Scientist: What is the starting design, and how does it sit?

The target is a phage protein: MESIDQLYSVFQELVAMSSGVDTVILADQGLDAPTGLYATYKPIPIRAYGWSQRQRELIVATEEADLALGQWQDLRETVSTSVEFMVSVDTFNEGADTAIMRLHNANFRQPVSEFLYRNQIAWRHVSACRNLTEIIQADIQPRWQADIYLFIEHTISYELLRAAGFHVQLN

The starting minibinder is: HEDDDEDEENEELLDELKDEYIKLEGMLDKLAIRIFKAFSDGDEEKYEKLKKKFQKVMARLDAVEEAIKALRQ

Backbone model:
């Protein structure tokens, strides 16, 4: 997973699969509240763990201009970091309590566990479910909340140019 | 009921705390996006600074939540 938009999409789908809620939106994105059962999510990278893994590979020059410059080869470096995320999830309206409770043990359901595996996500735990209905709402709008704690491998790849007379930039 | 004035003051305070809760929650939502962006960009200084701000706002939100609970019994 290389871009922030890809990670937001991965988290959205994970929350939808884990809670059973079809309408899942990023917190602070919709000013108009959906009708019916919906969820919001807020992913926060709270900690980077471990040593970054570094891999370097030669990238064969494919442009004719690059080949005409002689035996130049590009170098790619890959840096990986294990990152702990907290994904804060709120569920709203009829069914919110059932949806938030469904997050617990969601990782035991095969579609969720397969999704976690494909995306290199390690499920850690889910916080106790909180009933926010009584705290926030003057009306009776059910609202429940829990946090999902998980690890993701975050990978950055960049190209290093190697040339006589060129500046080589290293991390 | 000799507590009528106190009940009105508590209801007004409760409304103020709820408004503060909503405000702080909105700040957390925006900070979460900024933290994720800074992390993704590899801007470690900004990431750490925003995390500290997030923790401070979270602590204020927790305090407001406890105050609301105390007023509602």
């Amino acid at each position: 997973m290389e871009s922030i938009d890809q990670l937001y999409s991965v988290f959205q789908e994970l929350v939808a699969m884990s809670s059973g809620v079809d309408t899942v939106i990023l917190a602070d994105q919709g000013l108009d509240a959906p009708t019916g059962l919906y969820a919001t999510y807020k992913p926060i990278p709270i900690r980077a763990y471990g040593w970054s893994q570094r891999q370097r590979e030669l990238i064969v020059a494919t442009e004719e201009a690059d080949l005409a410059l002689g035996q130049w080869q590009d170098l790619r470096e890959t840096v990986s970091t294990s990152v702990e995320f907290m994904v804060s999830v709120d569920t709203f309206n009829e069914g919110a309590d059932t949806a938030i409770m469904r997050l617990h043990n969601a990782n035991f359901r095969q579609p969720v566990s397969e999704f976690l595996y494909r995306n290199q996500i390690a499920w850690r735990h889910v916080s106790a479910c909180r009933n926010l209905t009584e705290i926030i709402q003057a009306d009776i709008q059910p609202r429940w909340q829990a946090d999902i704690y998980l690890f993701i491998e975050h990978t950055i790849s960049y190209e290093l140019l190697r040339a006589a007379g060129f500046h080589v930039q290293l991390n | 009921h000799e507590d009528d004035d106190e009940d009105e003051e508590n209801e007004e305070l409760l409304d103020e705390l709820k408004d503060e809760y909503i405000k702080l929650e909105g700040m957390l939502d925006k900070l979460a996006i900024r933290i994720f962006k800074a992390f993704s960009d590899g801007d470690e200084e900004k990431y750490e600074k925003l995390k500290k701000k997030f923790q401070k706002v979270m602590a204020r939100l927790d305090a407001v939540e406890e105050a609301i609970k105390a007023l509602r019994q």

Colleague: All structures and binding effects here are predictions, not measurements. The binder lays two helices, joined by a loop around position 42, against the target. On the first, F36 nestles among target I4, L7, Y8, F11, P43, P45 and F85, while D29 forms a salt bridge with target K42. On the second, Y47 and K51 hydrogen-bond to the backbone of target P45 and I46, and E65, I68 and R72 meet the target loop spanning R130 to I135.

Scientist: What does L13->R/E25->D/Q55->F do?

Colleague: It ranks better and becomes the current lead. The shorter D25 keeps the salt bridge to target R143 without E25's unfavorable closeness to target D90. F55 packs against target I46, where glutamine had no lasting contact, and position 13 stays off the interface. Less repulsion and more hydrophobic contact may both help.

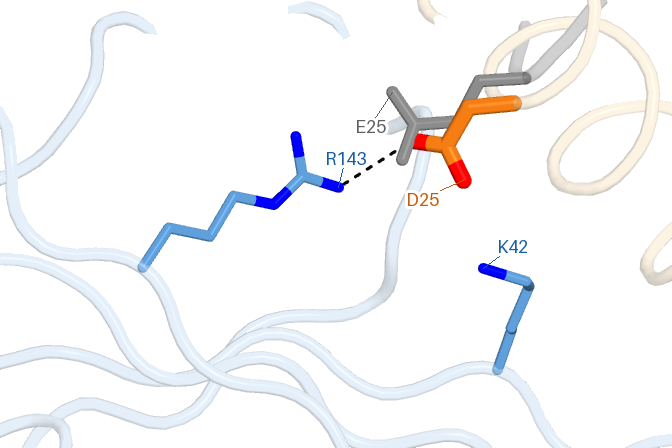
E25->D near target K42 and R143, with the old side chain gray, the new one orange and target residues blue. These views use one predicted model apiece and draw its polar contacts as dashes; a bond that most other predictions lack is treated as absent in the text.

Scientist: And F36->L/Y47->R?

Colleague: Computed binding goes down sharply, and no reliable pose emerges. Leucine may underfill F36's hydrophobic pocket, while arginine removes the ring that Y47 rested on target P45. Either could be responsible.

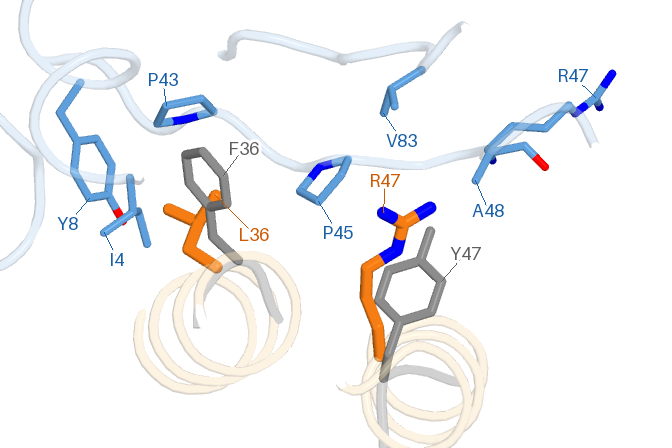
F36->L/Y47->R overlaid on the earlier pose, with target I4, Y8, P43 and P45.

Scientist: How about Y21->M/F55->W?

Colleague: That candidate ranks far worse. Y21, on the first helix, lay against target I135 and I136, but methionine meets target T98 and M101. W55 likewise leaves target I46 for F108. Such different partners suggest that the binder sits differently.

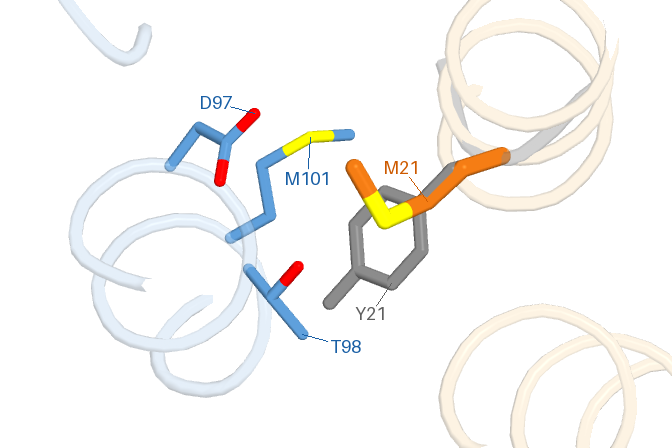
Y21->M near target D97, T98 and M101, with the old binder overlaid on the new pose.

Scientist: What happens with D29->F/F55->W?

Colleague: It also ranks far worse, with no dependable placement. Phenylalanine cannot replace D29's salt bridge to target K42, and tryptophan may be too bulky beside target I46. Neither substitution is tested alone.

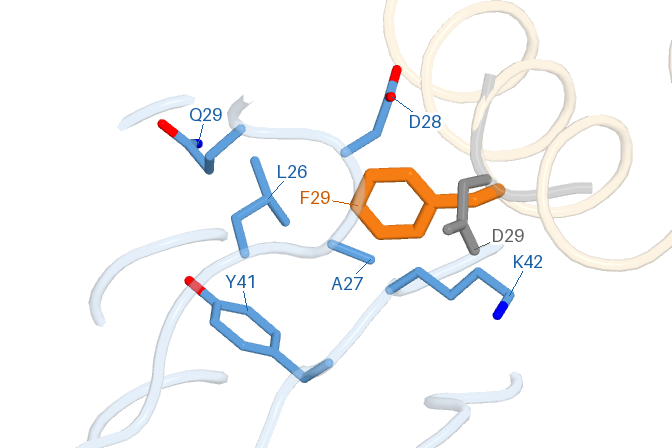
D29->F overlaid on the earlier pose, near target A27, D28 and K42.

Scientist: What about F36->R/R72->L?

Colleague: Predicted binding drops steeply, and the pose is uncertain. Arginine would bring a charge into the hydrophobic pocket, which is usually costly. Leucine's side chain also cannot make R72's hydrogen bonds to the backbone of target E134 and I135.

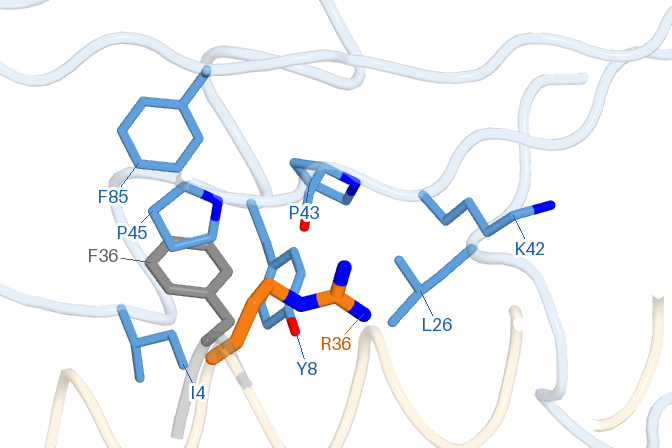
F36->R overlaid on the earlier pose, among target I4, Y8, P43, P45 and F85.

Scientist: And K51->V/R72->K?

Colleague: This pair ranks far worse and has no trustworthy pose. Valine lacks the reach and the amine with which K51 hydrogen-bonds to target I46. Lysine at 72 preserves the charge but has fewer hydrogen-bond donors for the target loop. Both losses could matter.

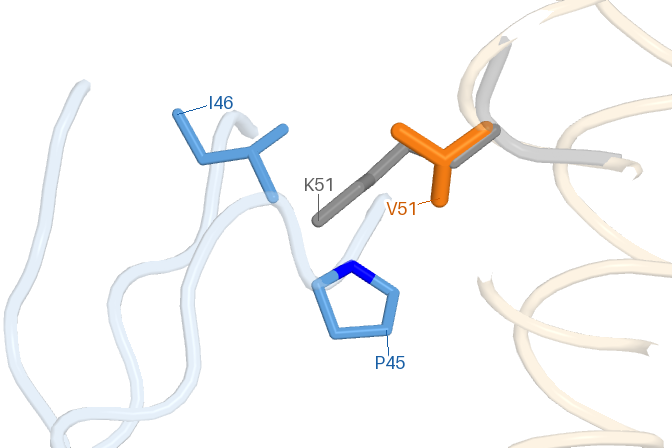
K51->V overlaid on the earlier pose, beside target P45 and I46.

Scientist: How does S40->N/E65->Q fare?

Colleague: The ranking is about level, so the current lead stays. N40 only grazes target I4, which serine packed against. Q65 swaps the salt bridge with target R130 for a hydrogen bond and leaves target I135. A negative charge at 65 therefore seems dispensable.

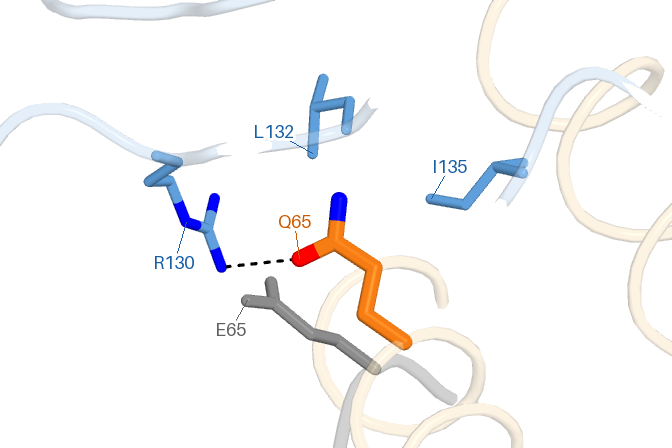
E65->Q with target R130, L132 and I135.

Scientist: What comes of K18->Q/Y47->K/L61->R?

Colleague: Computed binding falls a long way, with no convincing pose. K18, on the first helix, touched target I136, and L61, on the second, had no stable partner. Losing Y47's packing and hydrogen bond at target P45 is a plausible cause, though not an isolated one.

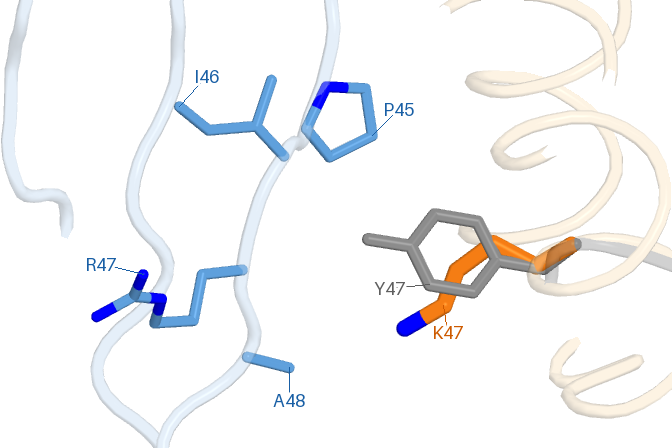
Y47->K overlaid on the earlier pose, beside target P45, I46, R47 and A48.

Scientist: And A32->S/F36->M?

Colleague: Computed binding goes up, making this the current lead. S32 retains alanine's contacts with target K42 and I44 and adds a hydrogen bond to the backbone of target P43. M36 keeps phenylalanine's pocket partners except target F11, perhaps because its flexible chain molds to the space. Binder D25 also gains a salt bridge to target K42. The two substitutions share the credit.

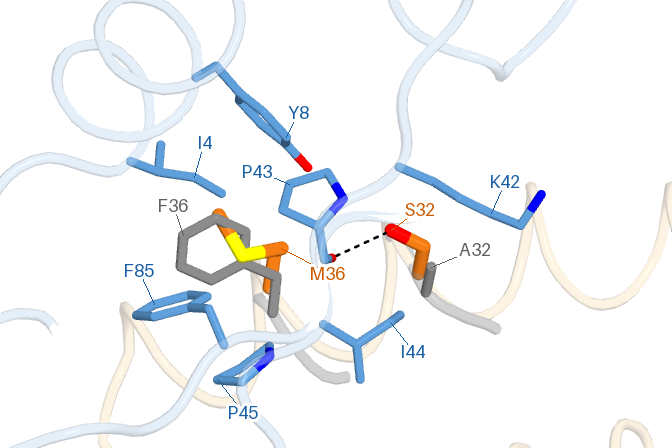
A32->S/F36->M with target I4, Y8, K42, P43, P45 and F85.

Scientist: What does D29->Y/E65->D give?

Colleague: A far worse ranking. Y29 hydrogen-bonds to the backbone of target A27 and packs against D28 and K42, but the salt bridge is gone. The shorter D65 still pairs with target R130 while losing I135. Binder K18 and Y21 also part from target I136. The new contacts apparently cannot offset these losses.

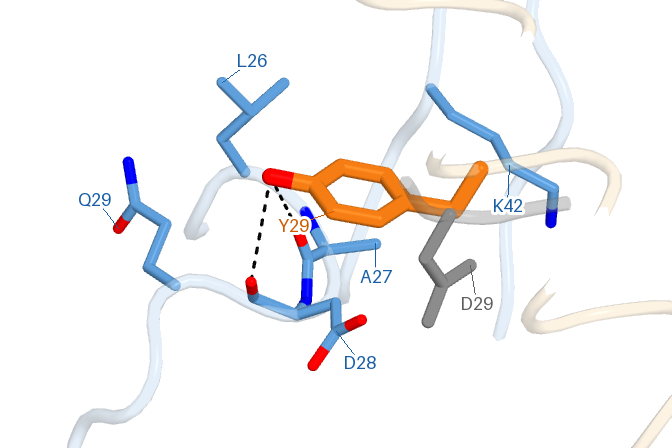
D29->Y near target A27, D28 and K42.

Scientist: How about D29->W/M36->I?

Colleague: It ranks far worse, and the binder finds no clear position. Tryptophan again removes the charge facing target K42, and branched isoleucine may fit the pocket less well than methionine.

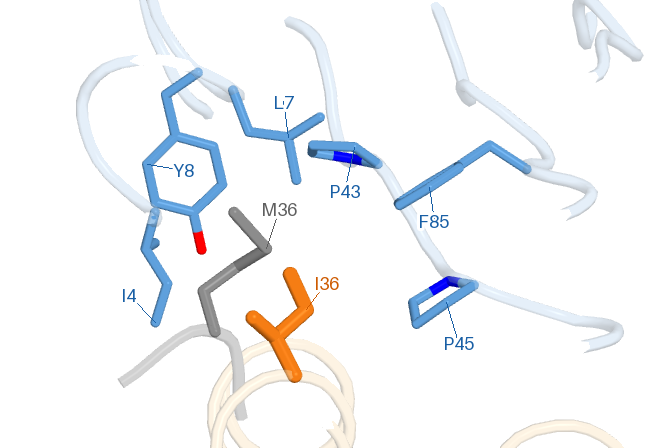
M36->I among target I4, L7, Y8, P43, P45 and F85.

Scientist: And I22->V/K37->M/E48->R?

Colleague: Predicted binding goes down heavily. On the first helix, the smaller V22 hardly reaches target I136, which isoleucine packed against. Position 37 still only brushes target I4, and 48 has no lasting partner before or after. The binder shifts, losing the hydrogen bonds from S32 to target P43 and from R72 to target I135. The small local changes don't readily explain so large a drop.

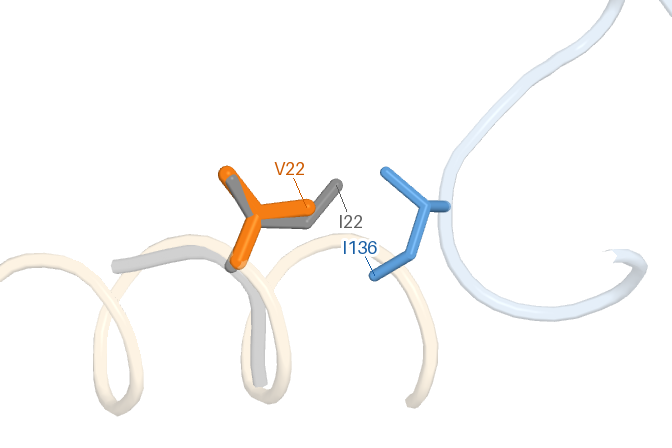
I22->V beside target I136.

Scientist: What about S40->F/R72->Q?

Colleague: Computed binding is essentially unchanged, and neither substitution is kept. F40 extends serine's contact with target I4 to S3 and L7. Q72 keeps the hydrogen bond to target E134 but loses those to I135 and Q137. Gains and losses may cancel, or both positions may simply be tolerant.

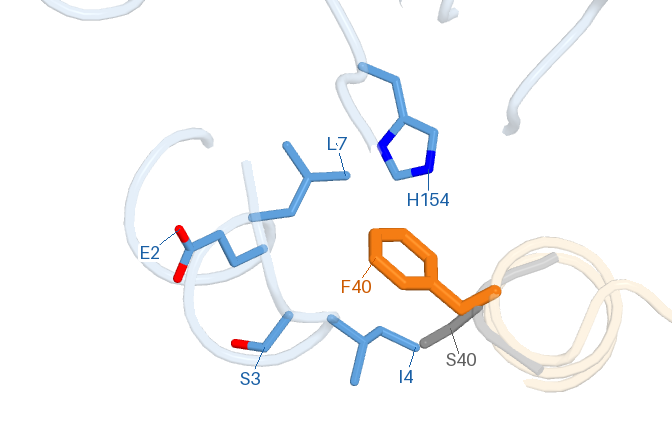
S40->F with target S3, I4 and L7.

Scientist: How does Y21->E/D29->E/S40->A do?

Colleague: It ranks worse. E21 gives up tyrosine's packing on target I136 and puts a negative charge near target E134. E29 touches target K42 without forming the salt bridge, so charge alone seems insufficient there. A40 keeps serine's contact with target I4.

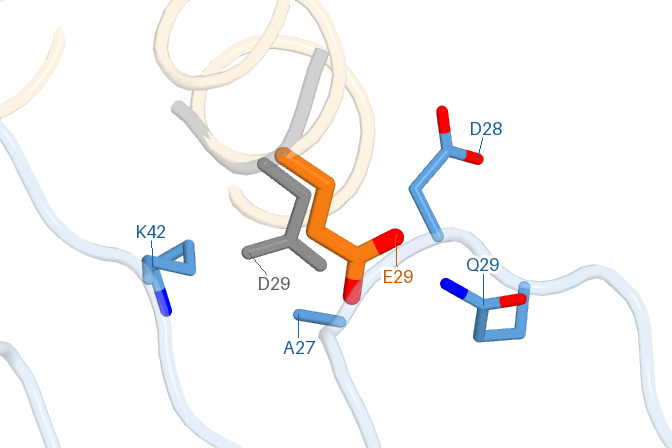
D29->E near target A27, D28 and K42.

Scientist: And K37->V/F39->Y/G42->H?

Colleague: The ranking is far worse, with no credible pose. F39 packed against target P45 and V83, where an added hydroxyl may be unwelcome. Binder K37 only skimmed target I4 and G42 had no lasting contact, but valine is a poor helix former, and the loop may need glycine's flexibility. The cause remains open.

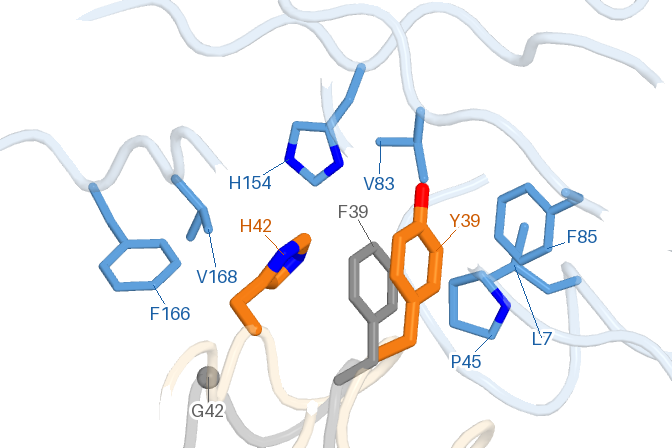
F39->Y/G42->H overlaid on the earlier pose, near target L7, P45, V83 and F85.

Scientist: What does I22->L/E65->Y do?

Colleague: This candidate ranks better and becomes the current lead. L22 maintains the packing on target I136. Y65 trades the salt bridge for packing along target R130, L132 and I135, a partly hydrophobic surface that plausibly suits a ring. Binder D62 now pairs with target R130, and Y21 gains target L132. Neither substitution's share is isolated.

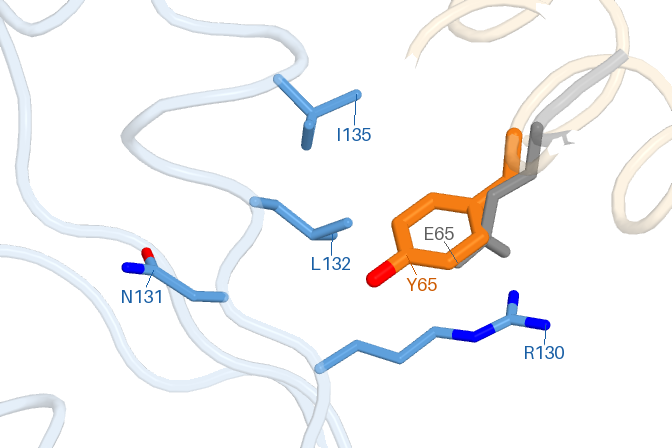
E65->Y with target R130, N131, L132 and I135.

Scientist: Which design is best overall?

Colleague: That one, which ranks far better than the start and has a confidently predicted interface. It carries L13->R/I22->L/E25->D/A32->S/F36->M/Q55->F/E65->Y.

Its sequence is: HEDDDEDEENEERLDELKDEYLKLDGMLDKLSIRIMKAFSDGDEEKYEKLKKKFFKVMARLDAVYEAIKALRQ

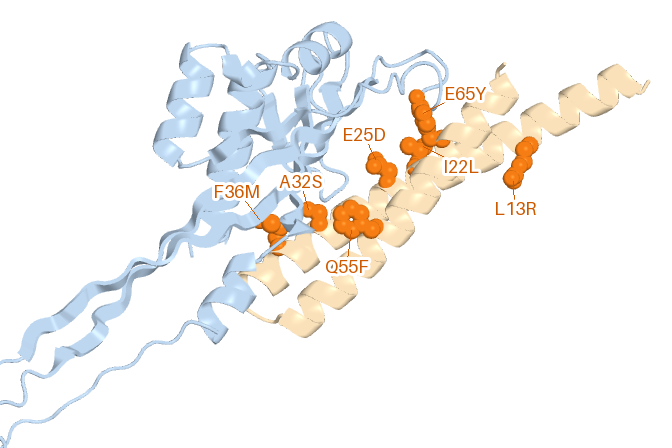
The final complex, with the target pale blue, the binder pale orange and side chains that differ from the start as orange spheres.

Scientist: So what does this target want from a binder?

Colleague: The predictions favor hydrophobic packing supported by well-placed polar contacts, though every substitution came with others. The pocket around target I4, Y8 and F85 takes methionine or phenylalanine at binder 36, with F39 alongside. The target strand from K42 to I46 suits aspartates at binder 25 and 29, serine at 32, Y47 and K51 for backbone hydrogen bonds, and phenylalanine at 55. Target L132, I135 and I136 suit tyrosines at binder 21 and 65 and leucine or isoleucine at 22. Position 40 appears permissive, and 72 seems to accept arginine or glutamine.

The predictions disfavor candidates with aromatics at 29, leucine, isoleucine or arginine at 36, a positive charge at 47, tryptophan at 55, or an acid at 21 facing target E134.